# Side-chain preferences of a minibinder against a Pseudomonas adhesin

The target is a Pseudomonas adhesin, or possibly one domain of it: MNTGHPRFTSALLALAGIVGSLIWESASAAPSPARQTSQLIVPIEGTLDGATENIALKGQARIRSTMFTDPDFDGPPGVILSIDFLNVIGVGQSTGARYFAHGENTVVRPLRPSDLVELTFPITPVNANATESARPVLASFTLTFDVDNGQLRAAIANFSTPSF

The starting design is a 78-residue minibinder: MTVEYVDPETVLRFLERVDPRSDFTIRSLEDEDDDEATIRERKRFFLRIAKYLQRRYPDADITLQRVGNRLRLIFRAR

Predicted structure:
């Protein structure tokens, strides 16, 4: 009677637990009212300094915020912030060359009444036939939350040059 | 240190051994021609990892970045 090993390593048990959670999240992907999901769309603009020319960027950022709690942890609730762009266009100030900003950043942070989040996003020339590759731009987000319900109440966003 | 996402088991074994005082990145394979549903499912797995890391290491900076079909989970220790 040697059927006591149908299961495999501890990694498989941990994997089964994580997969089960992913399946549950898929089945309830739409946020419920108790999850406190909020979204803001705000203007964003700024200048990326370059060696050959500066690029003026302008458009909109979309910031989606979801509050979460974990009853097994001491601490404030967390927020999941997903940030991407709506129609962010850059224009080279010497040549008029056009660029667009793209990508998505998701950060997981403690819920605070205010927060500063700084993220890099790629910008890409509209005509990317040259050898130049995507360049990073720094996006800074000053965020204001209602900590009682996790609602994102306000955001101020700007572009600047990364200091790599 | 960068680890490639091949499957969830590989990521879980990496997380058992990671030094939380060091920066690391977990990234998806970049040349896969995956559809949106596959990328969304992979993003959900990475997000669960990010929530776990944030609760266990609340001072770290944890970012999940998506560019096209590529995902990177970026952990910066403090």

The site combines a target strand, Glu104 to Arg109, with a neighbouring hydrophobic patch (Phe68, Phe73, Ile80) and a helical stretch bearing Leu15 and Leu22. The binder's third strand pairs with the target strand, while its second helix lies across the patch. All structures and statements about binding here come from computation, not from experiment. Each variant is made from, and compared with, the best design so far, called the incumbent.

## The second helix and the paired strand

Arg44→Met with Arg55→Tyr reduces predicted binding. Binder Arg44 only grazes target Leu22, and methionine finds no lasting partner, while Tyr55 rests against target Phe73 as arginine does. Removing positive charge from the helix may be the cost, but the substitutions cannot be judged separately.

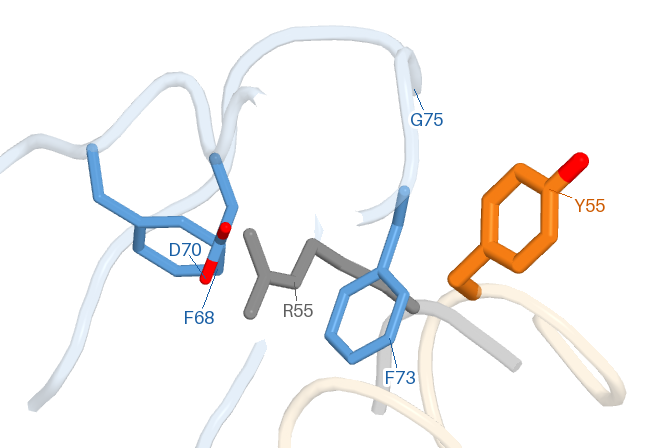
Arg55→Tyr, with the old side chain in gray, the new in orange, and target Phe68, Asp70, Phe73 and Gly75 in blue. The close-ups each come from a single predicted structure, whose polar contacts are dashed; the description keeps to bonds found in a majority of the models.

With Phe45→Met and Thr63→Met, computed binding goes down sharply. Position 45 loses its packing against target Leu22. Met63 keeps target Val107 but exchanges Asn105 for Leu119, and binder Gln65 loses its hydrogen bond to the backbone of target Thr120. Either substitution could be responsible.

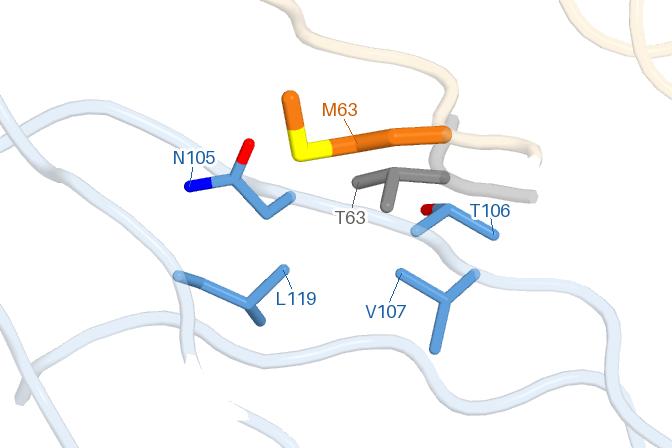
Thr63→Met beside target Asn105, Val107 and Leu119.

Gln65→Lys increases predicted affinity, and this variant becomes the incumbent. Lysine preserves glutamine's hydrogen bonds to target Asn105 and the Thr120 backbone, and adds one to the Thr120 side chain. Its longer reach and terminal amine probably suit this cluster of oxygen acceptors.

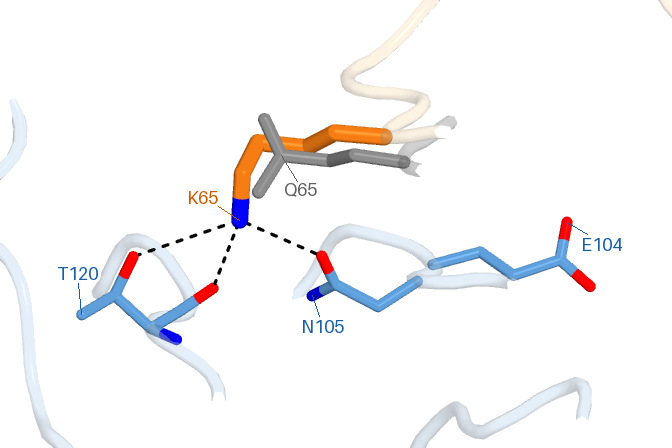
Gln65→Lys with target Glu104, Asn105 and Thr120.

Lys43→Phe greatly reduces predicted binding. The salt bridge to target Glu104 gives way to a glancing contact with Thr106, and binder Thr63 no longer packs against target Val107. An uncharged ring appears to be a poor replacement beside this acidic residue.

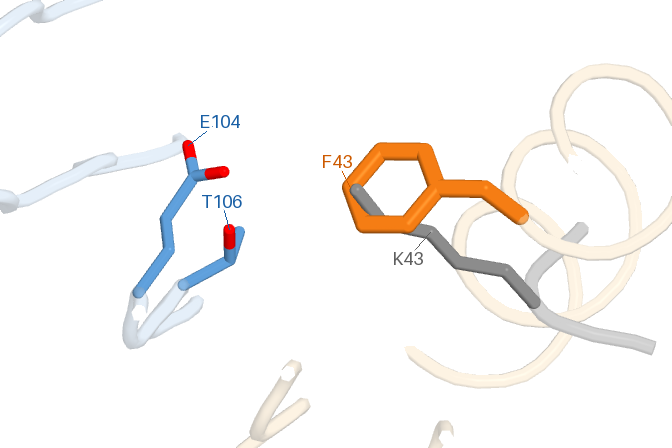
Lys43→Phe near target Glu104 and Thr106.

After Leu64→Met, predicted binding is essentially unchanged, so leucine stays. Methionine maintains the backbone hydrogen bond to target Thr106 and also packs against that residue. Binder Leu15 and Tyr52 gain contacts on the target helix, without evident benefit.

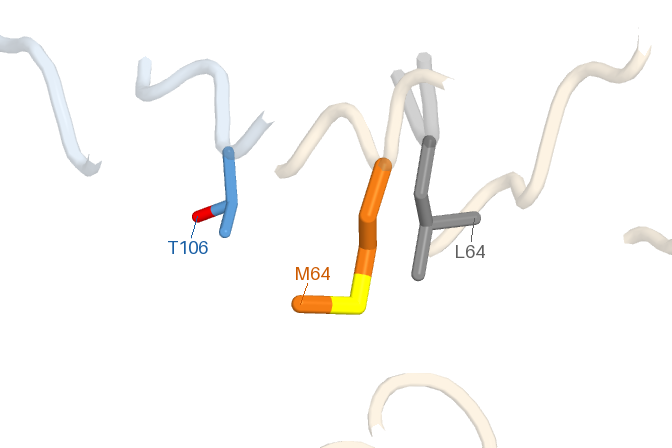
Leu64→Met opposite target Thr106.

When Arg17→Leu accompanies Leu64→Phe, predicted affinity decreases steeply. Position 17 has no stable target contact in either form. Phe64 keeps the backbone bond and leans on target Thr106, but the binder shifts, losing the salt bridge to target Glu104 and packing at Val107 and Pro122. The ring may be too bulky here, although an effect of Leu17 cannot be excluded.

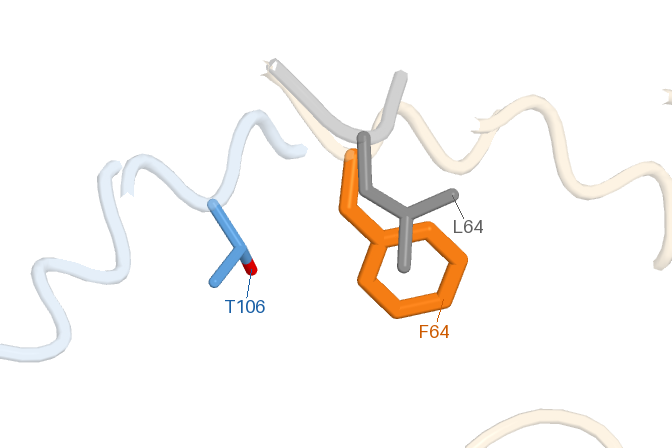
Leu64→Phe opposite target Thr106.

## The periphery and the surface around target Val108

Arg13→Ala leaves computed binding about level and is not retained. Neither side chain engages the target steadily, which fits the neutral result.

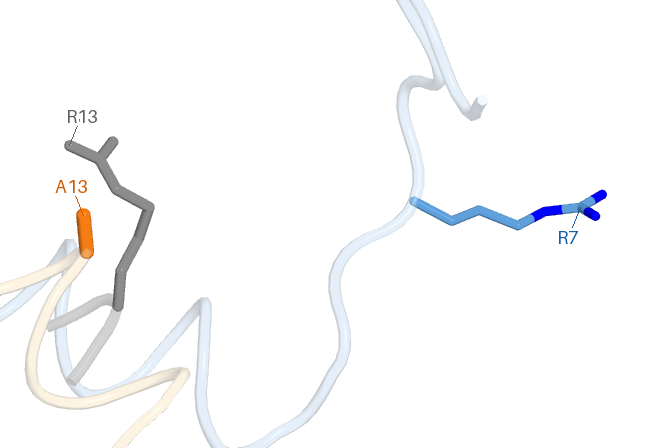
Arg13→Ala with target Arg7.

Combining Gln54→Phe with Ile62→Met makes no appreciable difference to predicted affinity, and the incumbent stands. Gln54 lies against target Val108 and Arg109; phenylalanine also reaches Phe68, Gly78 and Pro110. Meanwhile the binder shifts, and Met62 merely brushes the target strand, without isoleucine's backbone hydrogen bond to Val108. Gain and loss may cancel, or both may be small.

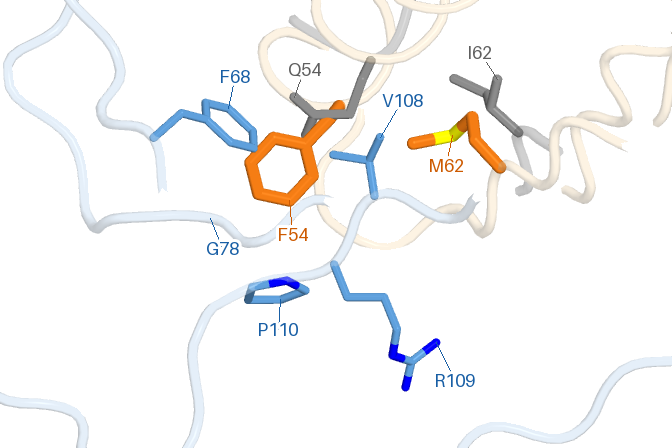
Gln54→Phe and Ile62→Met among target Phe68, Gly78, Val108, Arg109 and Pro110.

The variant carrying Pro58→Lys and Thr63→Glu has much lower predicted affinity. Loop position 58 moves from skimming target Pro110 to resting on Phe73, and Glu63 trades target Asn105 for Leu119. The displaced binder gains contacts with the target's helical region but loses the hydrogen bond from its Arg55 to the backbone of target Pro76. Met63 makes the same trade, suggesting that small, branched threonine fits better, though neither replacement is tested alone.

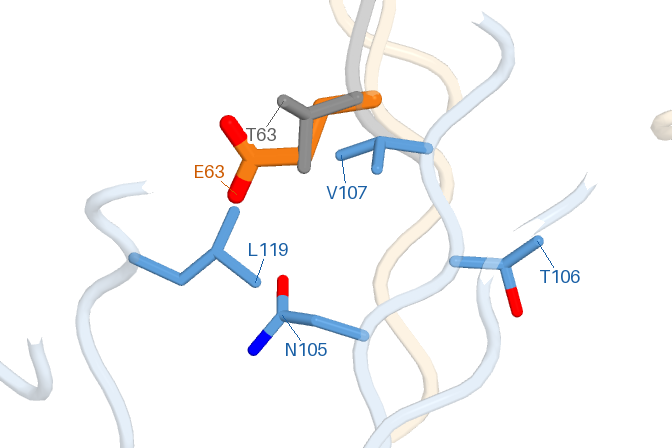
Thr63→Glu beside target Asn105, Val107 and Leu119.

For Lys51→Asn, predicted binding is severely reduced. Lysine lies against target Phe68 and Ile80, whereas the variant cannot be placed reliably on the target, so its contacts are unknown. Short, polar asparagine presumably cannot supply the hydrocarbon surface that lysine offers this patch.

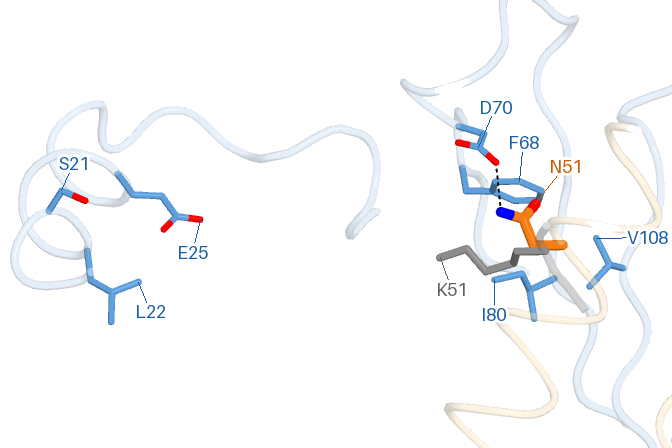
Lys51→Asn amid target residues including Phe68, Asp70, Ile80 and Val108.

With Ala50→Gly, computed binding holds roughly steady, and alanine is kept. Removing the methyl group leaves only a faint contact with target Val108, so this packing seems to contribute little.

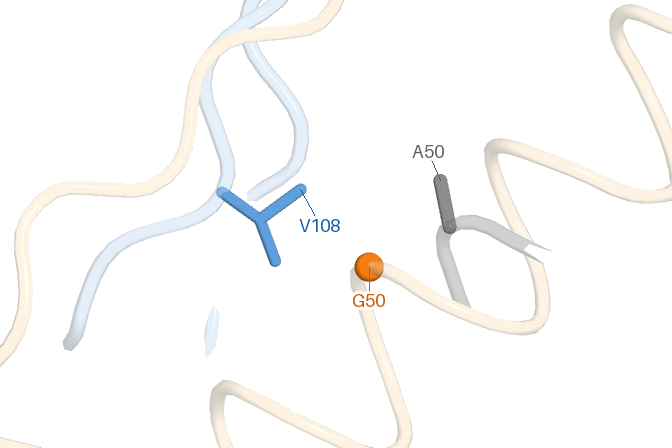
Ala50→Gly next to target Val108.

Glu16→Gln has no clear effect on predicted affinity and is set aside. Charged or neutral, this first-helix residue forms no persistent contact with the target.

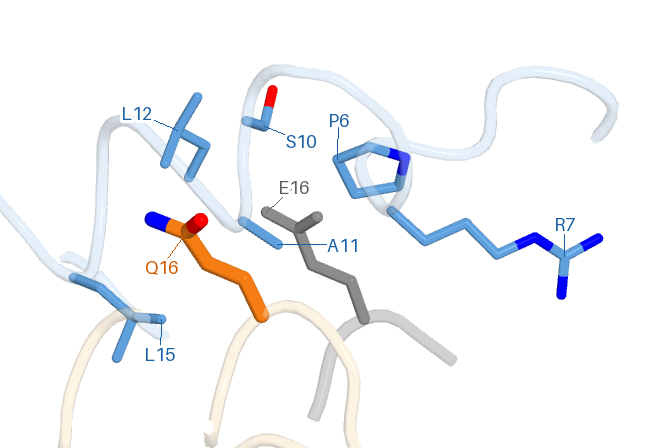
Glu16→Gln with target residues including Arg7, Leu12 and Leu15.

## The strand pairing and its flanking helices

Val6→Thr together with Leu64→Ile improves predicted binding, and both join Lys65 in the incumbent. Loop position 6 has no steady target contact before or after. Ile64 retains the backbone bond to target Thr106, which now also forms a hydrogen bond with binder Lys43. Isoleucine's β-branched side chain favors strand geometry and may steady the pairing, but the gain cannot be assigned to either substitution alone.

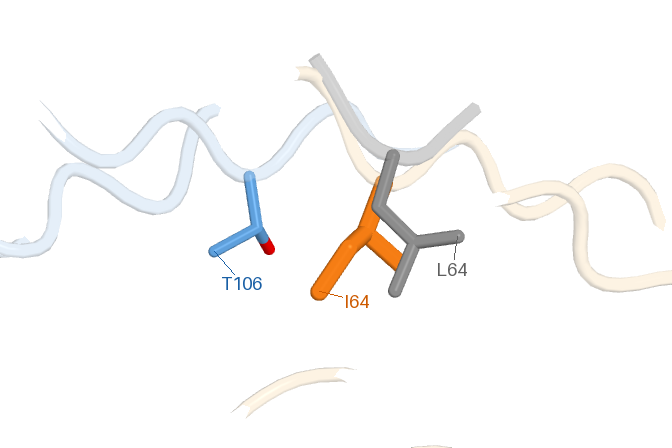
Leu64→Ile opposite target Thr106.

Gln54→Phe on its own leaves predicted binding effectively unchanged, so glutamine remains. Beyond target Val108 and Arg109, the ring reaches Phe68, Phe73, Gly78 and Pro110. However, the binder shifts, its Lys43 loses the bond to target Thr106, and its Ala50 leaves target Val108. As before, broader packing at position 54 brings no net gain.

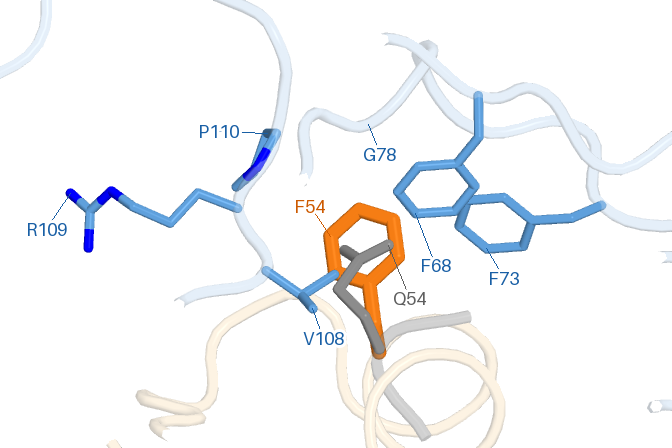
Gln54→Phe among target Phe68, Phe73, Gly78, Val108, Arg109 and Pro110.

Glu16→Asp gives about the same predicted affinity and is not carried forward. The shorter acid likewise lacks a stable partner. Binder Lys51 loses its contact with target Ile80, which the local contacts do not explain.

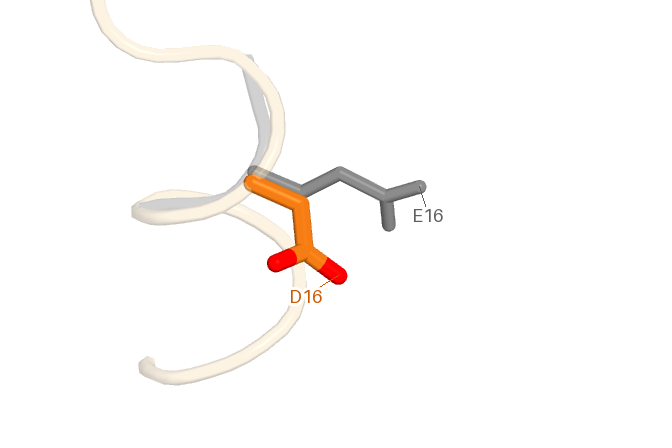
Glu16→Asp, with the old binder laid onto the new pose and no target residue close enough to draw.

With Tyr52→Met and Ile62→Trp, computed binding falls far below the incumbent's. Position 52 loses its contact with target Ala14. Trp62 lies against target Val108, Arg109 and Pro110, its backbone bonding to Arg109 instead of Val108, and the binder adopts a different pose. Because the Met62 variant loses the Val108 bond without a net penalty, tryptophan's bulk or the loss of tyrosine seems a likelier cause than that bond alone.

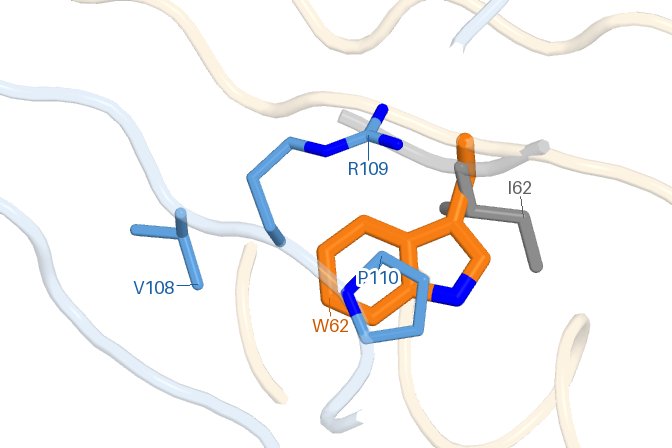
Ile62→Trp near target Val108, Arg109 and Pro110, with the old binder laid onto the new pose.

## The interface as a whole

The best design carries Val6→Thr, Leu64→Ile and Gln65→Lys, with a confidently modelled interface and higher predicted affinity than the start: MTVEYTDPETVLRFLERVDPRSDFTIRSLEDEDDDEATIRERKRFFLRIAKYLQRRYPDADITIKRVGNRLRLIFRAR

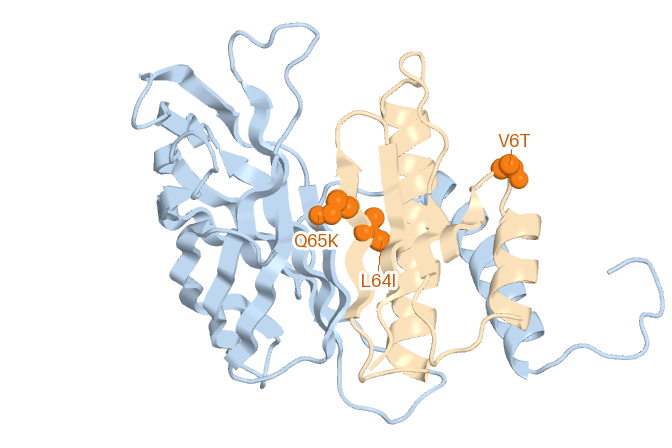
The final complex, with the target in pale blue, the binder in pale orange and side chains that differ from the start as orange spheres.

The predictions favor a binder strand whose positions 62, 64 and 66 pair with the backbone of target Val108, Thr106 and Glu104. Along it, they prefer lysine at 65 to reach target Asn105 and Thr120, probably threonine at 63, and isoleucine at 64, at least alongside binder Thr6. The untested Asp61 and Val67 supply a salt bridge to target Arg109 and packing against target Pro122.

On the second helix, the predictions most clearly favor Lys43, whose charge meets target Glu104, and Lys51, whose long chain covers target Phe68 and Ile80. Support for keeping binder Phe45, Tyr52 and Arg55 comes only from paired substitutions, and Arg48, which forms a salt bridge with target Glu25, is untested. Binder positions 13, 16, 50 and 54 tolerate the replacements tried, without gain. The models argue against an aromatic ring at 43, a short polar residue at 51 and, more tentatively, bulky aromatics at 62 or 64 and longer side chains at 63.